The target is an ArsR family transcriptional regulator from Azonexaceae.

Target sequence: MDEAEQVFAQVASYFGLLADPTRLRILSCLCGEERPVHDVVERIGLTQANISRHLNILYRAGVVDRRREGSSVLYKVVDPNFVDICRTVSITVASRDLGDELGIGK

Starting binder: SQRRALKTFFALLGRADAIYRRRQNGEDGDEDDDDDARRLNQIVDQAEQVLDRLAEMGLAPELVDMFRAMLRPLRQ

The predicted pose of the binder on its target:
Amino acid sequence: MDEAEQVFAQVASYFGLLADPTRLRILSCLCGEERPVHDVVERIGLTQANISRHLNILYRAGVVDRRREGSSVLYKVVDPNFVDICRTVSITVASRDLGDELGIGK
Amino acid sequence: SQRRALKTFFALLGRADAIYRRRQNGEDGDEDDDDDARRLNQIVDQAEQVLDRLAEMGLAPELVDMFRAMLRPLRQ
């Protein structure tokens, strides 16, 4: 049965979306409220073309959604699991070795 | 320092998450549930105060956004 392999492929694809530092920064901007592209550009400090490319990838993957408001397009994270995954991983990393990576280990 | 404040923030986040998960499992009666909810909210308040200090120290705004979003679902 190939259904289990398809699930693993989809899970791997999902984590691939998260394995990009620029996309993680973009997602972090969008976790609390909707933002237009220019606000994300200002907060991240990359080109609008670069930010828009990443937003399109995330939109096509269903992690963010968008709506038009006047002349602006607003984006927001709509994947209910993104923040939960980040919280769980962050707690684990912080409890294990965050001190060493941050130079706190003396 | 920002490093020390980050350590404090994640310690509080971990404590809040642990209490939150215990309440979701439904292990205790009404008295313990009220105490846990009050304690959980107090820890979330403390974590938000530390996060506000991190923002004042210059933590990247998108990290502040994310850390605040991590806390929001835990509040009772």

All structures and binding effects here are model predictions, and experiments might show something different.

## Mutant 1

Does changing the binder's glycine 14 to serine, proline 61 to valine, glutamate 62 to arginine and alanine 69 to valine improve recognition of the target? No, predicted recognition is far worse, so the starting design remains the parent.

In the parent, Glu62 on helix 3 forms a salt bridge with the target's Arg25. Arginine would put like charges together, a plausible reason the mutant has no reliable placement. The other mutations add bulk near the target's Ile91, Arg43 and Cys31, and may share the blame.

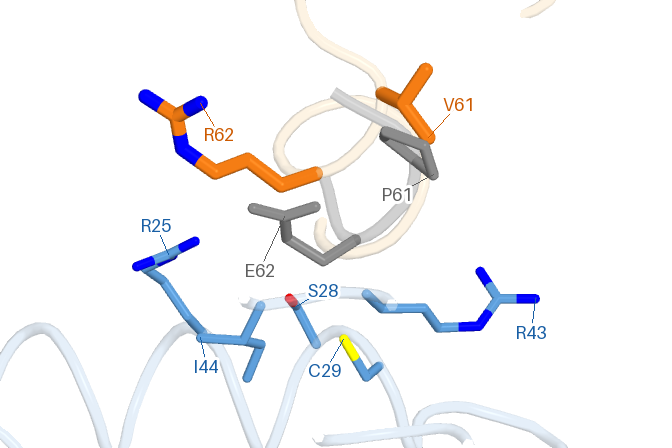
Glutamate 62 to arginine and proline 61 to valine near the target's Arg25 and Arg43, with old side chains gray, new ones orange and target residues blue. These views use one predicted model apiece and draw its polar contacts as dashes; the text goes by what most predictions agree on, which may be fewer bonds.

## Mutant 2

Does the mutant with alanine 69 to serine and leucine 74 to glutamate show enhanced affinity over the parent? No, predicted affinity is greatly diminished, and both are dropped.

On helix 3, Ala69 rests against the target's Cys31 and Leu74 against its Arg87. Glutamate might seem a natural partner for arginine, but no dependable complex emerges. Both spots may prefer nonpolar contact, which arginine's hydrocarbon stem can supply.

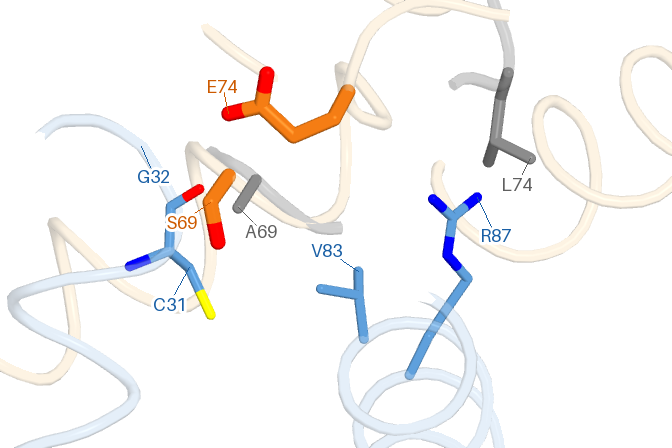
Alanine 69 to serine and leucine 74 to glutamate, with the target's Cys31 and Arg87.

## Mutant 3

What's the call on lysine 7 to alanine, aspartate 17 to methionine, glutamate 62 to aspartate and methionine 70 to phenylalanine: keep, cut or indifferent? Cut; modelled binding worsens sharply.

Methionine cannot reproduce the salt bridge from Asp17, on helix 1, to the target's Arg87. Met70 nestles against the target's Cys86 and Arg87, where a rigid ring may fit poorly. The mutant's position is unresolved, so neither explanation is confirmed.

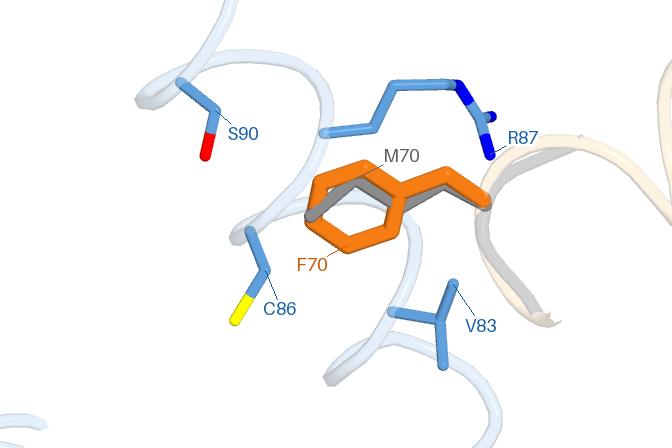
Methionine 70 to phenylalanine, overlaid on the parent's pose by the target's Cys86 and Arg87.

## Mutant 4

Say we engineer in aspartate 17 to glutamine, arginine 21 to glutamate, proline 61 to valine and leucine 74 to arginine: gain, loss or no real change? A large predicted loss, and the parent stays.

The target's Arg87 would lose the negative charge of Asp17 and gain a positive neighbor at binder position 74, probably a poor trade. Arg21, which hydrogen-bonds to the target's Thr88, also goes. No clear binding arrangement remains.

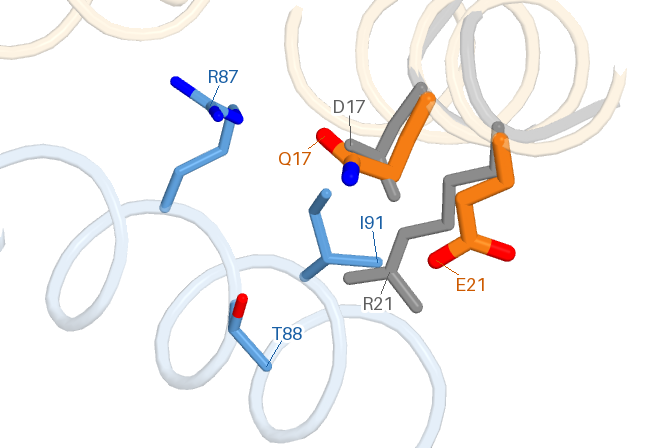
Aspartate 17 to glutamine and arginine 21 to glutamate, overlaid on the parent's pose by the target's Arg87 and Thr88.

## Mutant 5

At best estimate, do arginine 21 to methionine, glutamate 62 to arginine, aspartate 65 to asparagine and leucine 74 to isoleucine strengthen, weaken or preserve binding? They weaken it greatly, by this prediction, and are discarded.

The parent's Asp65 makes salt bridges with the target's Arg35 and Arg43. Asparagine has a similar shape but no charge. With Glu62 reversed too, helix 3 loses its acidic match to this basic patch, which may be why it finds no settled position.

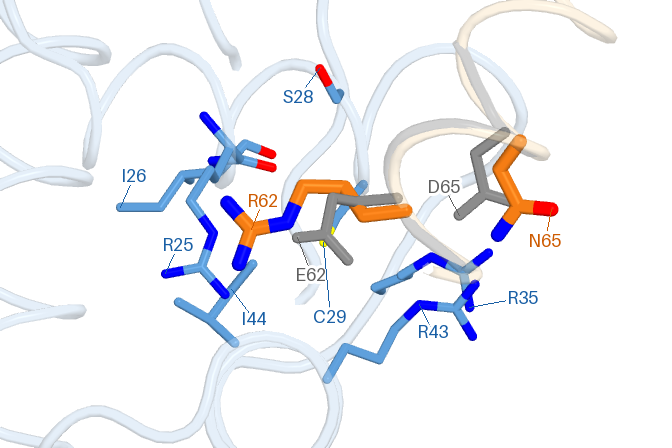
Glutamate 62 to arginine and aspartate 65 to asparagine, overlaid on the parent's pose by the target's Arg25, Arg35 and Arg43.

## Mutant 6

With arginine 3 to isoleucine, lysine 7 to asparagine, phenylalanine 10 to leucine and methionine 70 to serine, does the binder gain or lose affinity? It loses a great deal in the model, so we keep the parent.

Arg3 and Lys7 have no stable partner, but Phe10 on helix 1 covers the target's Ser90, Ala94 and Leu98. Shrinking both Phe10 and Met70 likely strips nonpolar contact from both binding helices, and the docking becomes uncertain.

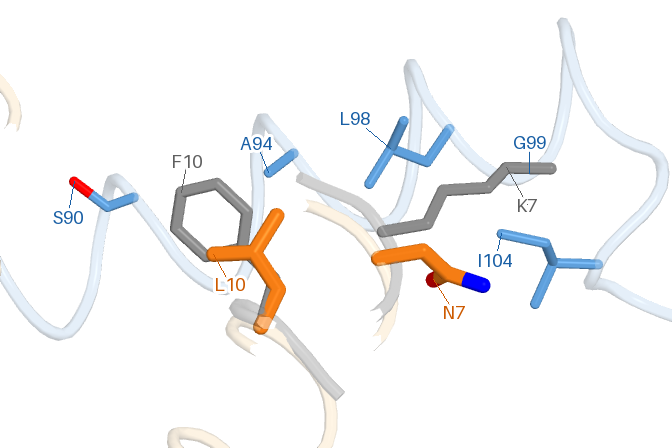
Phenylalanine 10 to leucine and lysine 7 to asparagine, near the target's Ala94 and Leu98.

## Mutant 7

Do arginine 3 to aspartate, lysine 7 to phenylalanine, methionine 66 to leucine and alanine 69 to glycine improve recognition? No, computed recognition is much worse, and the set is dropped.

Met66 sits among the target's Ser28, Cys31, Phe82 and Cys86, and leucine keeps its nonpolar character. Glycine removes the methyl group that meets the target's Cys31 and tends to loosen helices. That is one suspect, but without a trustworthy complex the cause stays open.

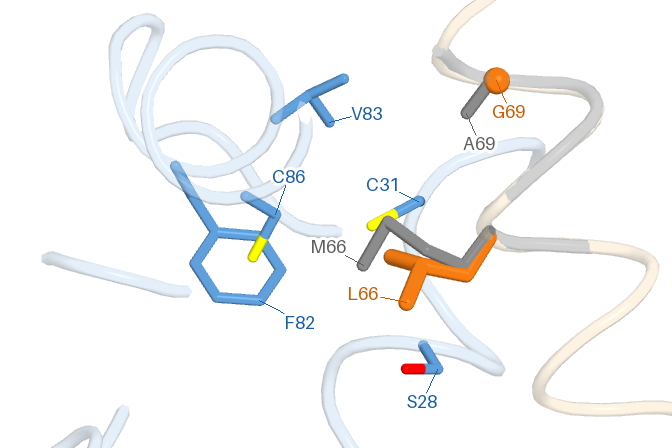
Methionine 66 to leucine and alanine 69 to glycine, overlaid on the parent's pose by the target's Cys31, Phe82 and Cys86.

## Mutant 8

Is affinity enhanced by arginine 3 to tyrosine, leucine 13 to methionine, arginine 21 to tyrosine and aspartate 65 to tryptophan? No, it is predicted to fall steeply, and the parent stands.

Methionine is a mild substitute for Leu13, which lies against the target's Arg87 and Ile91. Tryptophan is more drastic, putting a large neutral ring where Asp65 pairs with the target's Arg35 and Arg43. That could explain the lack of a well-defined fit.

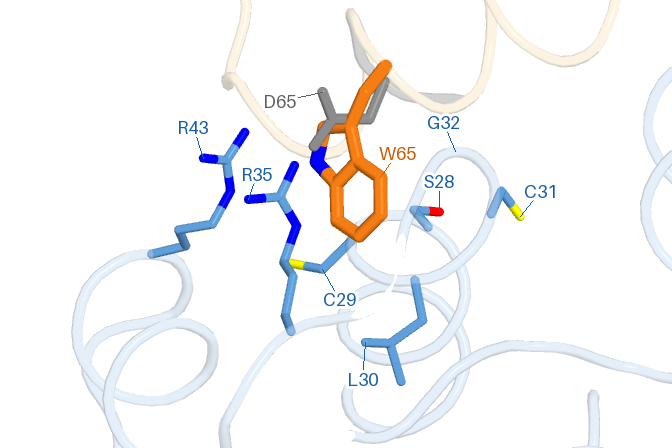
Aspartate 65 to tryptophan, overlaid on the parent's pose by the target's Arg35 and Arg43.

## Mutant 9

Keep, cut or indifferent on leucine 6 to aspartate, lysine 7 to methionine, leucine 13 to tyrosine and proline 73 to aspartate? Cut; predicted binding is far poorer.

Leu6 and Lys7 make no lasting contact, and Pro73 only grazes the target's Arg87. Tyrosine may crowd the space Leu13 fills by the target's Ile91, or aspartate may destabilize helix 1. The model cannot place this mutant well enough to tell.

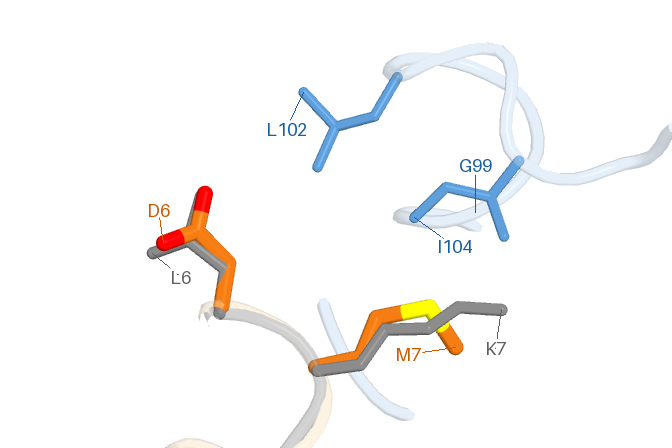
Leucine 6 to aspartate and lysine 7 to methionine, overlaid on the parent's pose near the target's Leu102 and Ile104.

## Mutant 10

Suppose we introduce leucine 6 to isoleucine, glycine 14 to alanine and glutamate 62 to lysine: gain, loss or no real change? A heavy computed loss, leaving the parent in place.

The first two are modest changes at positions with little or no target contact. Lysine, like arginine before it, sets a positive charge opposite the target's Arg25, making it the likeliest reason no convincing complex forms.

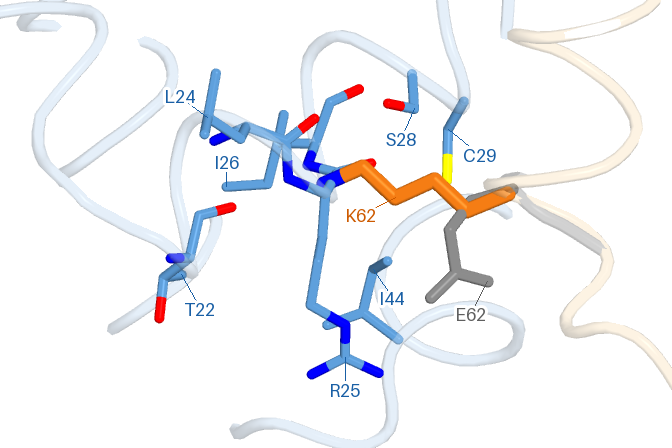
Glutamate 62 to lysine, overlaid on the parent's pose by the target's Arg25 and Ser28.

## Mutant 11

Would arginine 3 to lysine, phenylalanine 10 to lysine, arginine 21 to glutamine and arginine 72 to methionine strengthen, weaken or preserve binding? Weaken it severely, the model estimates, so none is kept.

Arg72 merely brushes the target's Cys31 and Gly32. The bigger change is probably at binder position 10, where a charge replaces the ring covering the target's Ala94 and Leu98. That patch offers lysine little, and the binding geometry becomes unclear.

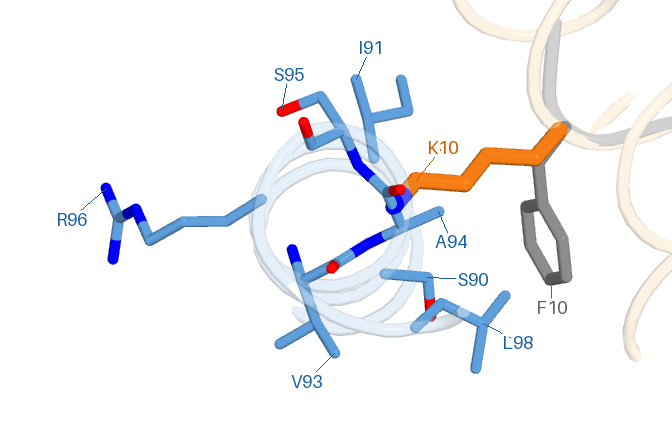
Phenylalanine 10 to lysine, overlaid on the parent's pose by the target's Ser90, Ala94 and Leu98.

## Mutant 12

Is affinity gained or lost with phenylalanine 10 to isoleucine, glutamate 62 to arginine, alanine 69 to arginine and methionine 70 to glutamine? Much is lost in the prediction, and the parent carries on.

All four positions contact the target in the parent. The mutant gives up a ring, reverses the charge facing the target's Arg25, and brings polar groups to its Cys31 and Cys86. Any of these could explain the unreliable docking.

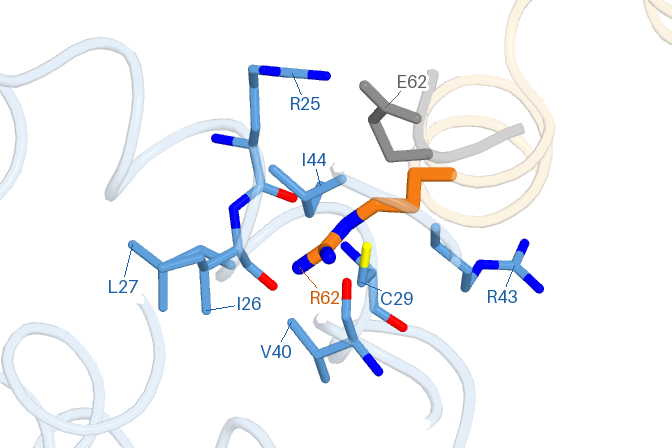
Glutamate 62 to arginine, overlaid on the parent's pose by the target's Arg25 and Arg43.

## Mutant 13

Does recognition improve with arginine 3 to glutamate, phenylalanine 10 to leucine, leucine 13 to glutamine and arginine 72 to lysine? No, modelled recognition worsens greatly, and these are set aside.

Phe10 and Leu13 form a nonpolar strip along the target helix that carries Ile91 and Ala94. Making one smaller and the other polar plausibly erodes that strip, and the binder finds no definite seat.

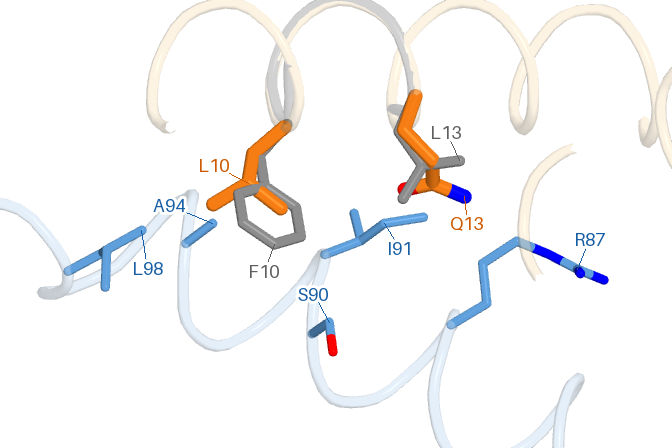
Phenylalanine 10 to leucine and leucine 13 to glutamine, overlaid on the parent's pose by the target's Ile91 and Ala94.

## Mutant 14

Do glutamate 62 to aspartate and leucine 74 to glutamate enhance affinity over the parent? No, expected affinity is far lower, so both go.

Aspartate keeps the charge but is one carbon shorter, perhaps too short to reach the target's Arg25. Glutamate again replaces the leucine beside the target's Arg87. The placement is doubtful and either mutation could be responsible, but extra negative charge alone does not seem to be enough.

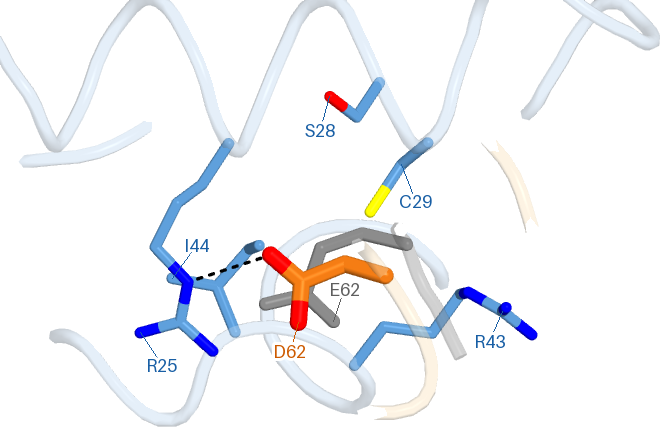
Glutamate 62 to aspartate, near the target's Arg25 and Ser28.

## Mutant 15

What's the call on arginine 3 to tyrosine, proline 61 to tyrosine, glutamate 62 to serine and aspartate 65 to tryptophan? Cut; predicted binding drops a long way.

As in mutant 5, neither acid remains to pair with the target's Arg25, Arg35 and Arg43, and no credible complex appears. Added aromatic surface apparently cannot replace those salt bridges.

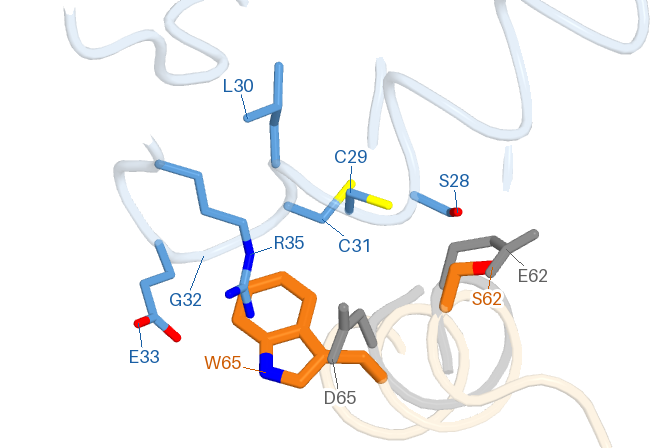
Aspartate 65 to tryptophan and glutamate 62 to serine, near the target's Ser28, Cys29 and Arg35.

## Mutant 16

Say we engineer in phenylalanine 10 to tyrosine, alanine 11 to valine and methionine 66 to leucine: gain, loss or no real change? A predicted gain, and this mutant becomes the parent.

Tyr10 keeps an aromatic ring on the target's Ala94, though the contacts with its Ser90 and Leu98 fade. Val11 lightly touches that Leu98, where alanine had no stable contact. Leu66 lets go of the target's Cys31 but holds its Ser28, Phe82 and Cys86. Elsewhere, the binder's Lys7 gains a salt bridge to the target's Glu101, while its Pro61 and Asp65 settle against the target's Arg43 and Cys29, respectively.

A subtle reseating may explain the gain, but no single mutation can claim it. Leu66 was also in mutant 7, which suggests the trouble there lay with its companions or the combination.

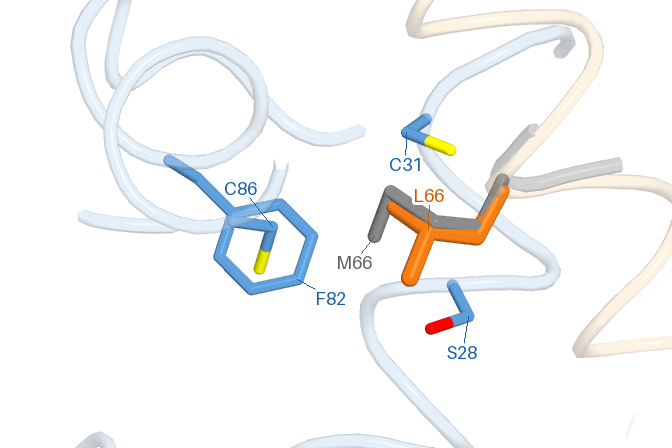
Methionine 66 to leucine, among the target's Ser28, Cys31, Phe82 and Cys86.

## Mutant 17

At best estimate, do arginine 39 to glutamate and proline 73 to alanine strengthen, weaken or preserve binding? They strengthen it, by this prediction, and both pass into the new parent.

The contacts do not explain why. Position 39, on the binder's helix 2, stays clear of the target, and Ala73 skims the target's Arg87 as proline did. The Pro61 contact with the target's Arg43 disappears, as does a backbone hydrogen bond between Met70 and the target's Arg87. Alanine may steady helix 3, or a more negative binder may suit this arginine-rich site.

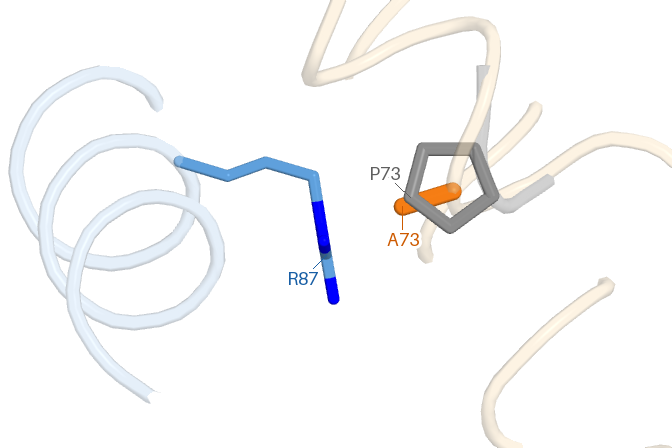
Proline 73 to alanine, beside the target's Arg87.

## Mutant 18

With glycine 14 to alanine, arginine 23 to isoleucine, glutamate 27 to glycine and leucine 74 to methionine, does the binder gain or lose affinity? It gains predicted affinity, and all four are kept.

Met74 lies against the target's Arg87 as leucine did, and its flexible, nonpolar chain may follow the arginine stem well. Ala14 still only grazes the target's Ile91 but could stiffen helix 1. Its presence here adds to the suspicion on Lys62 in mutant 10.

Ile23 on helix 1 and Gly27 in a loop make no lasting target contact. The binder also loses a salt bridge from Arg3 to the target's Glu101 and the hydrogen bond from Arg21 to the target's Thr88, so contacts alone don't account for the gain.

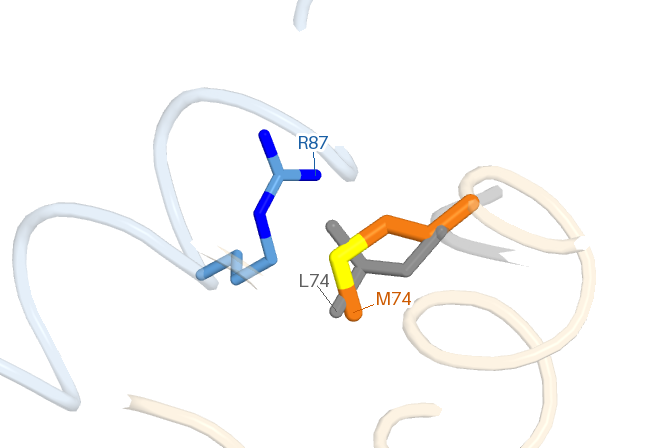
Leucine 74 to methionine, beside the target's Arg87.

## What this target wants

The best design combines mutants 16, 17 and 18. It is predicted to bind far better than the start, with a confidently modelled interface.

Final binder: SQRRALKTFYVLLARADAIYRRIQNGGDGDEDDDDDARELNQIVDQAEQVLDRLAEMGLAPELVDLFRAMLRAMRQ

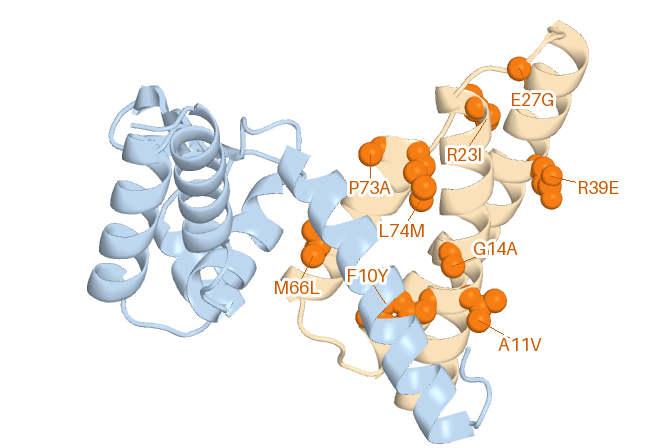
The final complex, with the target pale blue, the binder pale orange and side chains that differ from the start as orange spheres.

The predictions favor acids placed to meet the target's arginines: Glu62 for Arg25, Asp65 for Arg35 and Arg43, and Asp17 for Arg87. Every mutant that replaces one fares far worse, though always alongside other mutations.

Between these charges, they favor nonpolar side chains. On the binder's helix 3, Leu66, a small Ala69 and Met70 cover the target's Ser28, Cys31, Phe82, Val83 and Cys86. On helix 1, an aromatic Tyr10 meets the target's Ser90 and Ala94, Leu13 meets its Ile91, and the chain of Lys7 leans on its Leu98. The binder's Leu13, Tyr20, Met70 and Met74 join Asp17 around the target's Arg87.

The predictions argue against positive charge at binder position 62, bulky neutral rings at 65, losing the ring at 10, and polar or charged replacements at 13, 69, 70 and 74. The modelled gains come from leaving the acids intact while making conservative changes at the interface and adjusting residues outside it.